# Side-chain replacements in an antibody Fv modelled against an ABM domain-containing protein

## The starting design

The target is an ABM domain-containing protein from Planctomycetota, possibly a single domain of it.

Target sequence: MSVLSVFHIEVHPEQEKAFVADVLATFPIAQKQKGLKGAKAYVPVGEKYKYLLITEWESEKDIKNWMENPDHKKVIAKAGKYVKDHCIKRYSPK

Starting Fv: VH: EVQLVESGGGVVQPGRSLRLSCAASGFTFSSFAMHWVRQAPGRGLEWVAVIYTDPSDKHYVDSVKGRFTISRDNSKNTLYLQMNSLRAEDTAVYFCASPNEENRLHFAYWGQGTLVTVSS VL: DIQMTQSPSSLSASVGDRVTITCRASQSIDGFLNWYQQKPGKAPNLLIFAAEKLQSGVPSRFSGSGSGTEFTLTISSLQPEDFAAYYCLQLGRKRGTFGQGTRLEIK

Predicted starting complex, target first:
Amino acid sequence: MSVLSVFHIEVHPEQEKAFVADVLATFPIAQKQKGLKGAKAYVPVGEKYKYLLITEWESEKDIKNWMENPDHKKVIAKAGKYVKDHCIKRYSPK
Amino acid sequence: EVQLVESGGGVVQPGRSLRLSCAASGFTFSSFAMHWVRQAPGRGLEWVAVIYTDPSDKHYVDSVKGRFTISRDNSKNTLYLQMNSLRAEDTAVYFCASPNEENRLHFAYWGQGTLVTVSS
Amino acid sequence: DIQMTQSPSSLSASVGDRVTITCRASQSIDGFLNWYQQKPGKAPNLLIFAAEKLQSGVPSRFSGSGSGTEFTLTISSLQPEDFAAYYCLQLGRKRGTFGQGTRLEIK
């Protein structure tokens, strides 16, 4: 059963450039992960310093494997430098 | 070399006010959010409040909202907590805490705390 | 709001034991989880951030693991100085939430 992961991120204004650079650097790594069906990034209309990262996966196991992946964990360790707030939710098809 | 030093704790009666200060040194104070964390005697840690580098951007735990005001003076490298309408349940050691350059979602630096006792 | 549930609330162990403390979030926090140590009468010390990153100066017998909603702190070989309280923390823009704490006592 496919899983949609919706990741809301707010960044410190002074860290936004570093955040965007790191997202761009990690995008190719994520795209090589087993079971990734798609990834998209959005920004809210009329708001600054907020991002919506959406990924779709073949299974819950595939997203769990990504979350445990050493490259992803390195991104999380660095992300704390620029992340002010975060919220993640998962969704399955009905 | 980073130091956070709290002061202003004491014994006060319920309904009274107290102002805590946290003097910071050894880092660029104006570049970081600053936090208050408290610990009631024999109890766990409770996050109380945050103030961001924009001093108007501040948030509180629900139990102190409307009674406590966090503020900062970047020219003095000082964090404040104005505590009004104090209650017995506000009795705690109050710590100031700060992240560092490496991560903004943790507390790398802590003061030693200042005790506030609210009792009749 | 995110709730953090920490277990056990207390633990007795012997020097040299491997001990594990767990923390569960009410919703996913990916890897944005900290662990702190606090000795009686002292300020807390940061042990681990980003779920698994060891803070500078922290002994390598401490390690963290987990992602999403379930996290563990492990002490691989307990030392006498590890007798302390331990807390997990999730920190967001508008609120921080500590776990309830674990008191680690040496037998």

All structures and rankings here are computational predictions of the interface, and none has been tested by experiment. HC and LC mark the binder's heavy and light chains, each numbered sequentially; residues without a chain label belong to the target.

The LC lies across a target helix and a neighbouring strand. LC Asp30, Phe32, Ala50 and Glu52 meet the helix between His72 and Ala79, while LC Arg93 follows the strand at Lys84 and Asp85. The HC adds salt bridges to Glu14 and Lys84 and covers Gly80 and Val83. Each mutant is built from and compared with the reference, the best design so far.

## HC Tyr52Thr, Arg104Ala and Leu105Gly

HC Tyr52, in CDR-H2, rests against His12 and Lys84. In CDR-H3, HC Arg104 touches His12 and Lys81, pairs with Glu14 and makes a backbone hydrogen bond to Gly80, while HC Leu105 covers Val83.

The mutant ranks far worse and has no reliable pose. Shrinking all three side chains probably removes too much packing, along with a salt bridge.

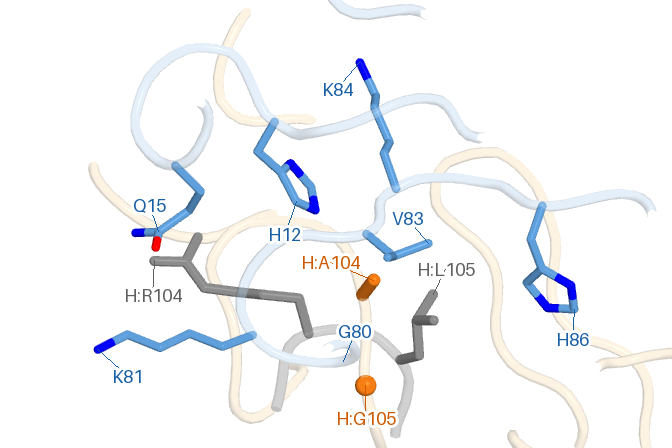
HC Arg104Ala and Leu105Gly overlaid on the reference pose near His12, Lys81 and Val83, with old side chains gray, new ones orange and target residues blue. Each close-up shows one of several predicted models, with close polar atoms joined by dashes; the description keeps to bonds found in a majority of the models.

## HC Arg104Tyr and Leu105Trp, LC Asp30Val

Aromatic rings replace the HC residues facing Glu14 and Val83. In CDR-L1, LC Asp30 hydrogen-bonds to His72 and touches Ile76.

This combination ranks far worse, with no dependable placement. Tyrosine cannot form the salt bridge and valine has no side-chain hydrogen-bonding group, losses that extra bulk seems unable to offset.

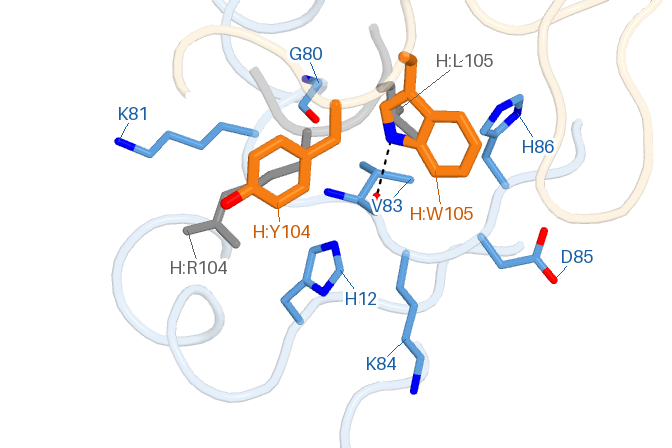
HC Leu105Trp and Arg104Tyr beside His12, Lys81 and Val83.

## HC Asn103His, LC Ser28Phe and Arg93Asn

HC Asn103 sits on Gly80, and LC Ser28 only grazes Met67 and Ile88. LC Arg93, in CDR-L3, pairs with Glu10 and bonds to the backbone at Lys84 and Asp85, but brings its positive charge close to Lys84.

The mutant ranks far better and becomes the reference. HC His103 stays on Gly80, and LC Phe28 packs against Ile88 and Arg90. LC Asn93 gives up the salt bridge but forms backbone hydrogen bonds with Asp85 and His86, joined by new ones from LC Leu91 and Lys94. Closer pairing with the strand and added packing may both help, though neither is isolated.

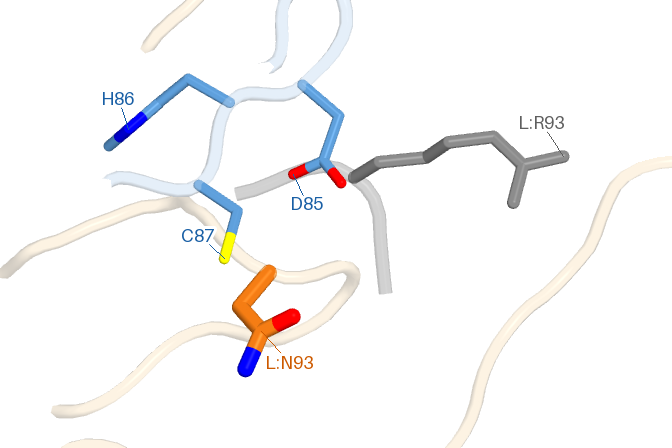
LC Arg93Asn beside Asp85, His86 and Cys87, with the earlier binder overlaid on the new pose.

## HC Arg104Lys, LC Asp30Tyr and Phe32Val

HC Arg104 bridges to Glu14, and LC Asp30 meets Met67, His72 and Ile76. LC Phe32 lies between helix and sheet, against Phe7, Ile76, Ala79 and His86.

The result ranks worse. HC Lys104 keeps the salt bridge but loses Lys81. LC Tyr30 retains the His72 bond and reaches Phe7, whereas LC Val32 touches only His86. The lost packing plausibly outweighs what tyrosine adds.

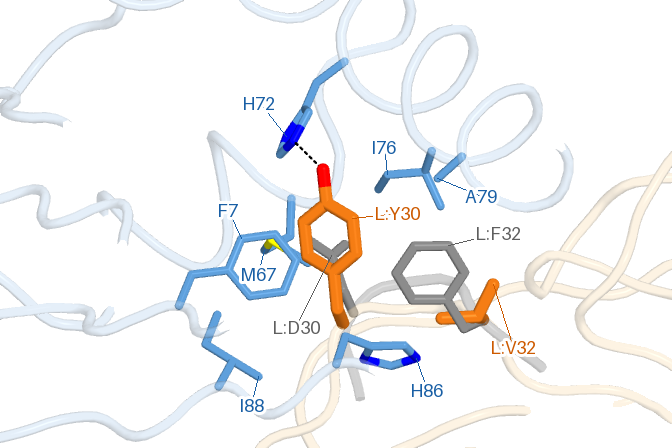
LC Asp30Tyr and Phe32Val among Phe7, His72, Ile76 and His86.

## HC Leu105Tyr, LC Phe32Leu and Ala50Ser

HC Leu105 covers Val83, LC Phe32 spans Phe7 to His86, and LC Ala50, in CDR-L2, touches Ala77.

Ranking far worse, this mutant finds no convincing pose. Three nonpolar contacts change in shape or polarity together, and any of them could be responsible.

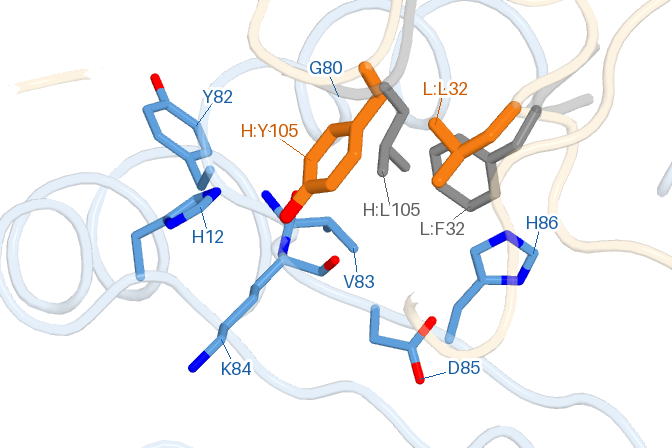
HC Leu105Tyr and LC Phe32Leu on the reference pose, near Gly80, Val83 and His86.

## LC Phe28Gln, Asp30Tyr and Asn93His

LC Phe28 leans on Ile88 and Arg90, LC Asp30 bonds to His72, and LC Asn93 pairs with the backbone at Asp85 and His86.

The mutant ranks far worse. LC Gln28 keeps both neighbours, and LC Tyr30 packs broadly from Phe7 to Ile88. LC His93 retains the His86 bond and touches Cys87 but loses Asp85. These modest changes do not readily explain so large a drop.

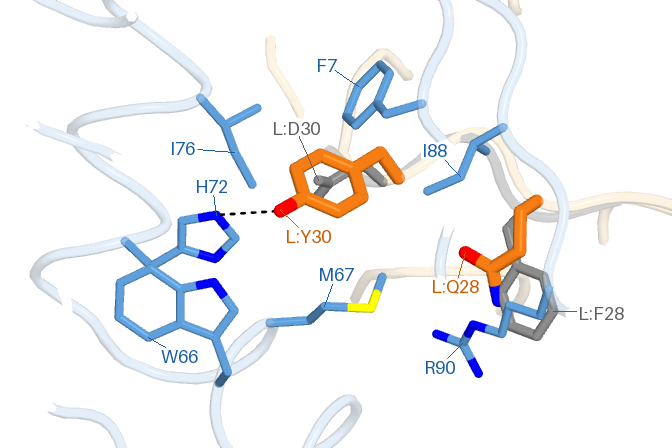
LC Asp30Tyr and Phe28Gln beside Phe7, His72, Ile88 and Arg90.

## HC Leu105Lys, LC Ile29Met and Lys53Arg

HC Leu105 lies on Val83. LC Ile29 only brushes His86 and Ile88, as LC Lys53 does Ala77.

These replacements rank far worse and leave the pose uncertain. A likely cause is the charge placed against nonpolar Val83, since the other two changes are conservative.

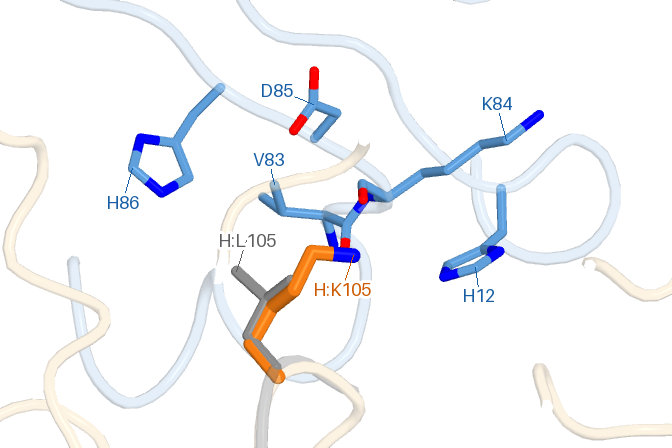
HC Leu105Lys on the reference pose, near Val83 and Lys84.

## HC Leu105Gln, LC Phe28Ala and Asn93Trp

The outgoing residues contact Val83 (HC Leu105), Ile88 and Arg90 (LC Phe28), and the strand backbone (LC Asn93).

No trustworthy pose emerges, and the mutant ranks far worse. Glutamine makes a hydrophobic contact polar, alanine removes a ring, and tryptophan may crowd the strand.

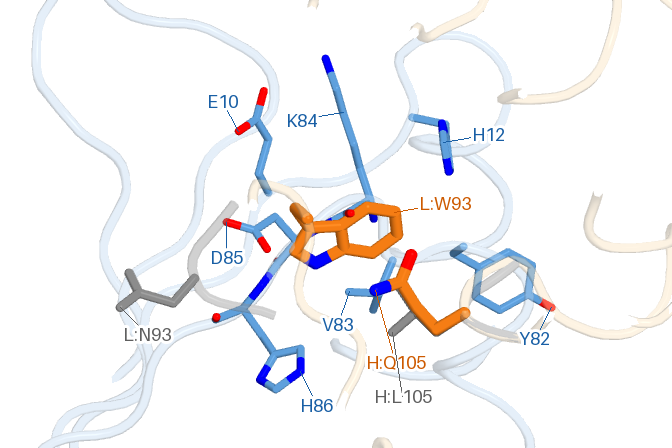
LC Asn93Trp and HC Leu105Gln on the reference pose, near Glu10, Val83 and Asp85.

## LC Phe28Asp, Glu52Lys and Lys53Met

LC Phe28 contacts Ile88 and Arg90, LC Glu52 forms a salt bridge with Lys73, and LC Lys53 skims Ala77.

This mutant ranks far worse and cannot be placed with confidence. Reversing the charge opposite Lys73 probably turns attraction into repulsion, although the other replacements may contribute.

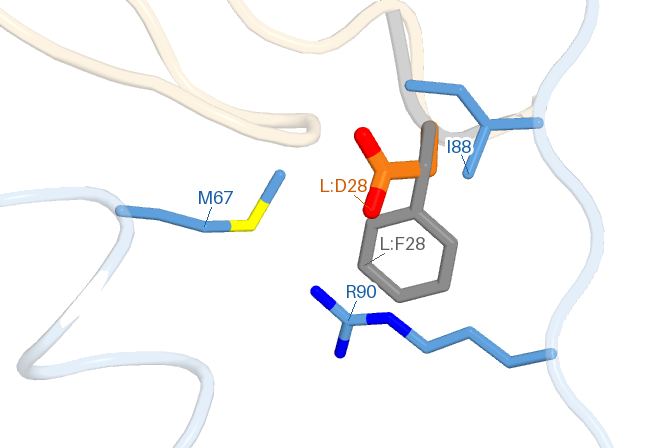
LC Phe28Asp on the reference pose, near Met67, Ile88 and Arg90.

## HC Glu101Asp, LC Phe28Leu and Phe32Val

HC Glu101 makes marginal contact with Lys81. The two LC rings pack on Ile88 and Arg90 (Phe28) and on Phe7, Ile76, Ala79 and His86 (Phe32).

The design ranks far worse. None of the new residues holds a consistent contact, and LC Asp30 and Glu52 lose contacts with the helix. Removing both rings seems to unseat the LC.

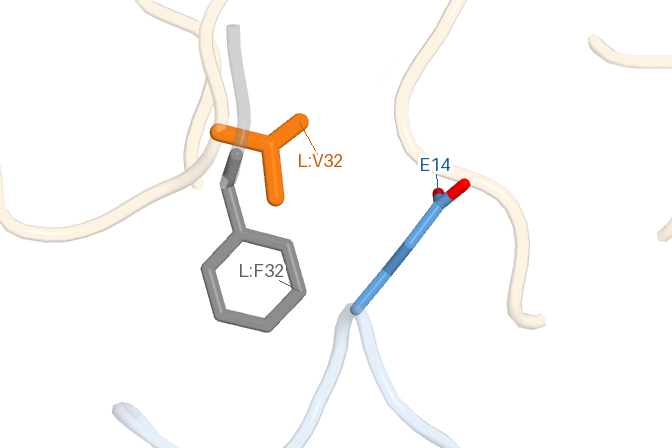
LC Phe32Val with Glu14, the earlier binder overlaid on the new pose.

## HC His103Asn, LC Lys53Val

HC His103, on Gly80, reverts to the starting residue. LC Lys53 has only slight contact with Ala77.

The pair ranks better and is carried forward. HC Asn103 still meets Gly80, LC Val53 now packs on Ala77, and LC Ala50 gains Ile76. A compact nonpolar side chain probably suits this helix face, though the reversion may share the credit.

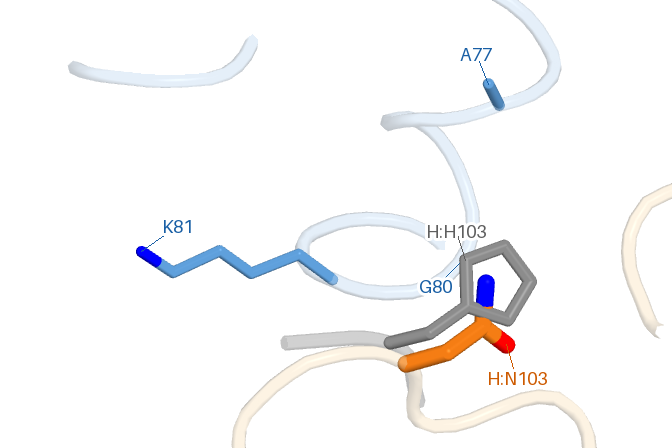
HC His103Asn beside Ala77, Gly80 and Lys81.

## LC Phe32Met and Leu91Tyr

LC Phe32 contacts Phe7, Ile76, Ala79 and His86, and LC Leu91 makes a backbone hydrogen bond with His86.

Together the replacements rank far worse. LC Tyr91 preserves that bond, but LC Met32 reaches only Ala79 and His86, and LC Asp30 stops packing on His72. A flexible chain may fill this space less well than a flat ring.

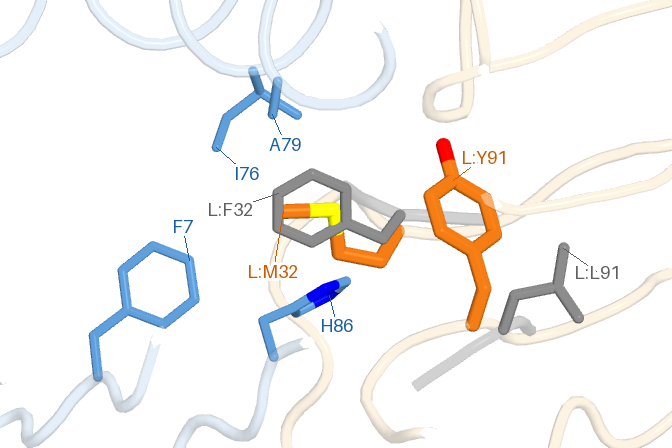
LC Phe32Met and Leu91Tyr near Phe7, Ile76, Ala79 and His86.

## LC Phe28Ser, Asp30Tyr and Asn93Lys

LC Phe28 rests on Ile88 and Arg90, LC Asp30 on His72 and Ile76, and LC Asn93 along Asp85 to Cys87.

The mutant ranks better and takes over as the reference. LC Ser28 scarcely reaches Ile88, but LC Tyr30 covers Phe7, Met67, His72 and Ile76 while keeping the His72 bond. LC Lys93 restores the Glu10 salt bridge and bonds to the backbone at Lys84 and Asp85. LC Phe32 shifts from Ile76 toward Val83. Because LC Tyr30 also appears in two mutants that rank worse, any benefit from it seems to depend on the accompanying residues.

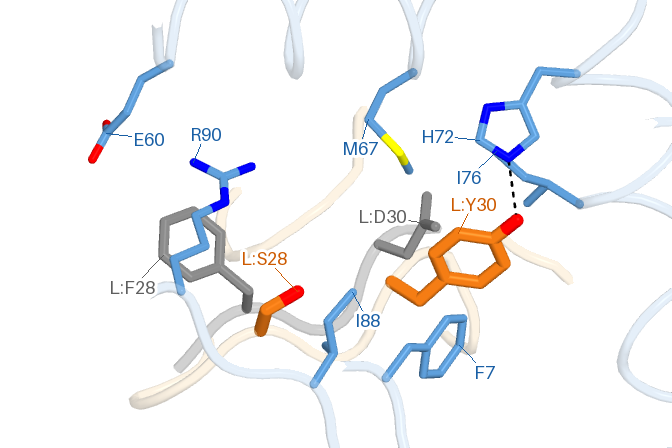
LC Asp30Tyr and Phe28Ser among Phe7, Met67, His72, Ile76 and Ile88.

## LC Ser28Pro, Phe32His and Val53Ile

LC Ser28 lies at the edge of Ile88, and LC Val53 sits on Ala77. LC Phe32 now contacts Ala79, Gly80, Val83 and His86.

With these changes the Fv ranks far worse and lacks a credible pose. Histidine brings polarity to a largely nonpolar patch, and proline may distort CDR-L1.

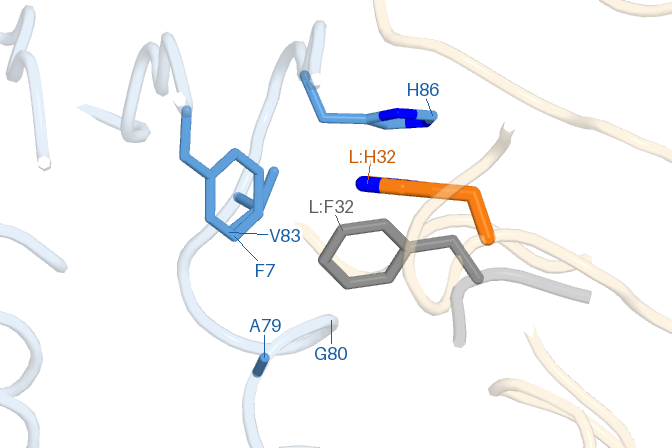
LC Phe32His on the reference pose, near Ala79, Val83 and His86.

## HC Asn103Leu, LC Phe32His

HC Asn103 and LC Phe32 both touch Gly80, the latter also covering Ala79, Val83 and His86.

This mutant ranks far worse, its placement unresolved. LC His32 is shared with the preceding mutant, which suggests that a smaller, polar ring is a poor substitute, although it is never tested alone.

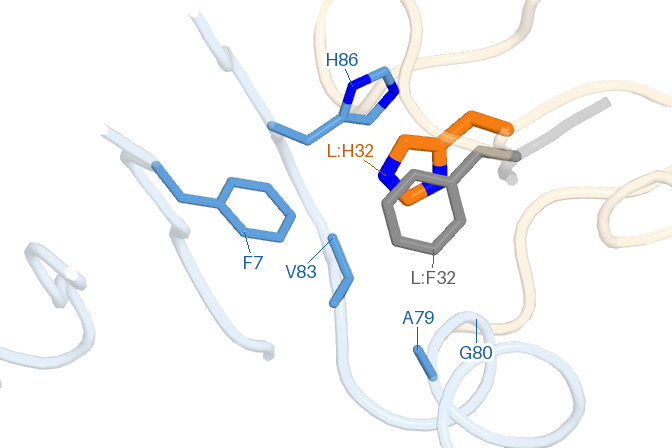
LC Phe32His overlaid on the reference pose beside Phe7, Gly80 and His86.

## The final design

The best design overall comes from the LC Phe28Ser, Asp30Tyr and Asn93Lys mutant.

Final Fv: VH: EVQLVESGGGVVQPGRSLRLSCAASGFTFSSFAMHWVRQAPGRGLEWVAVIYTDPSDKHYVDSVKGRFTISRDNSKNTLYLQMNSLRAEDTAVYFCASPNEENRLHFAYWGQGTLVTVSS VL: DIQMTQSPSSLSASVGDRVTITCRASQSIYGFLNWYQQKPGKAPNLLIFAAEVLQSGVPSRFSGSGSGTEFTLTISSLQPEDFAAYYCLQLGKKRGTFGQGTRLEIK

It ranks far better than the start and has a confidently predicted interface. After the two reversions, only LC Asp30Tyr, Lys53Val and Arg93Lys distinguish it from the starting sequence.

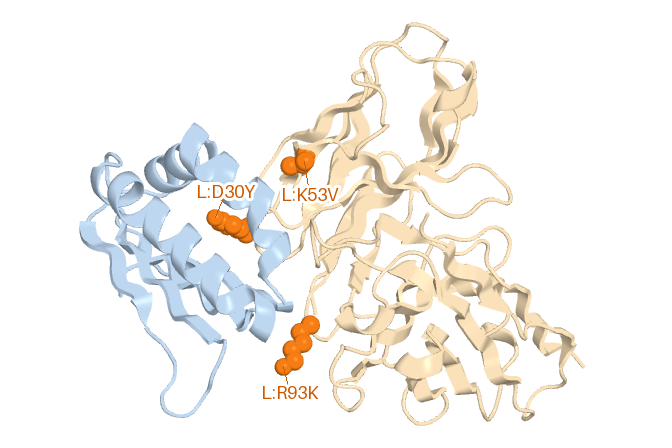
The final complex, with the target pale blue, the binder pale orange and side chains that differ from the start shown as orange spheres.

## What the target wants from a binder

The predictions favor a hydrophobic core of LC Phe32 over Ala79, Val83 and His86, with HC Leu105 also on Val83. Every mutant altering either ranks worse, though always alongside other replacements. On the helix, the favored design has tyrosine at LC 30, packing while hydrogen-bonding to His72, and small nonpolar residues at LC 50 and 53 against Ala77.

Around this core, the predictions favor complementary charges: HC Arg104 with Glu14, HC Asp57 with Lys84, LC Glu52 with Lys73 and LC Lys93 with Glu10. Backbone hydrogen bonds from CDR-L3 to the Lys84–His86 strand persist in every improved design, with either asparagine or lysine at LC 93. A ring at LC 28 appears dispensable when LC Tyr30 and Lys93 are present.

The models argue against smaller or more polar side chains at LC 32, polar or bulky ones at HC 105, removing the positive charge at HC 104, and placing one opposite Lys73.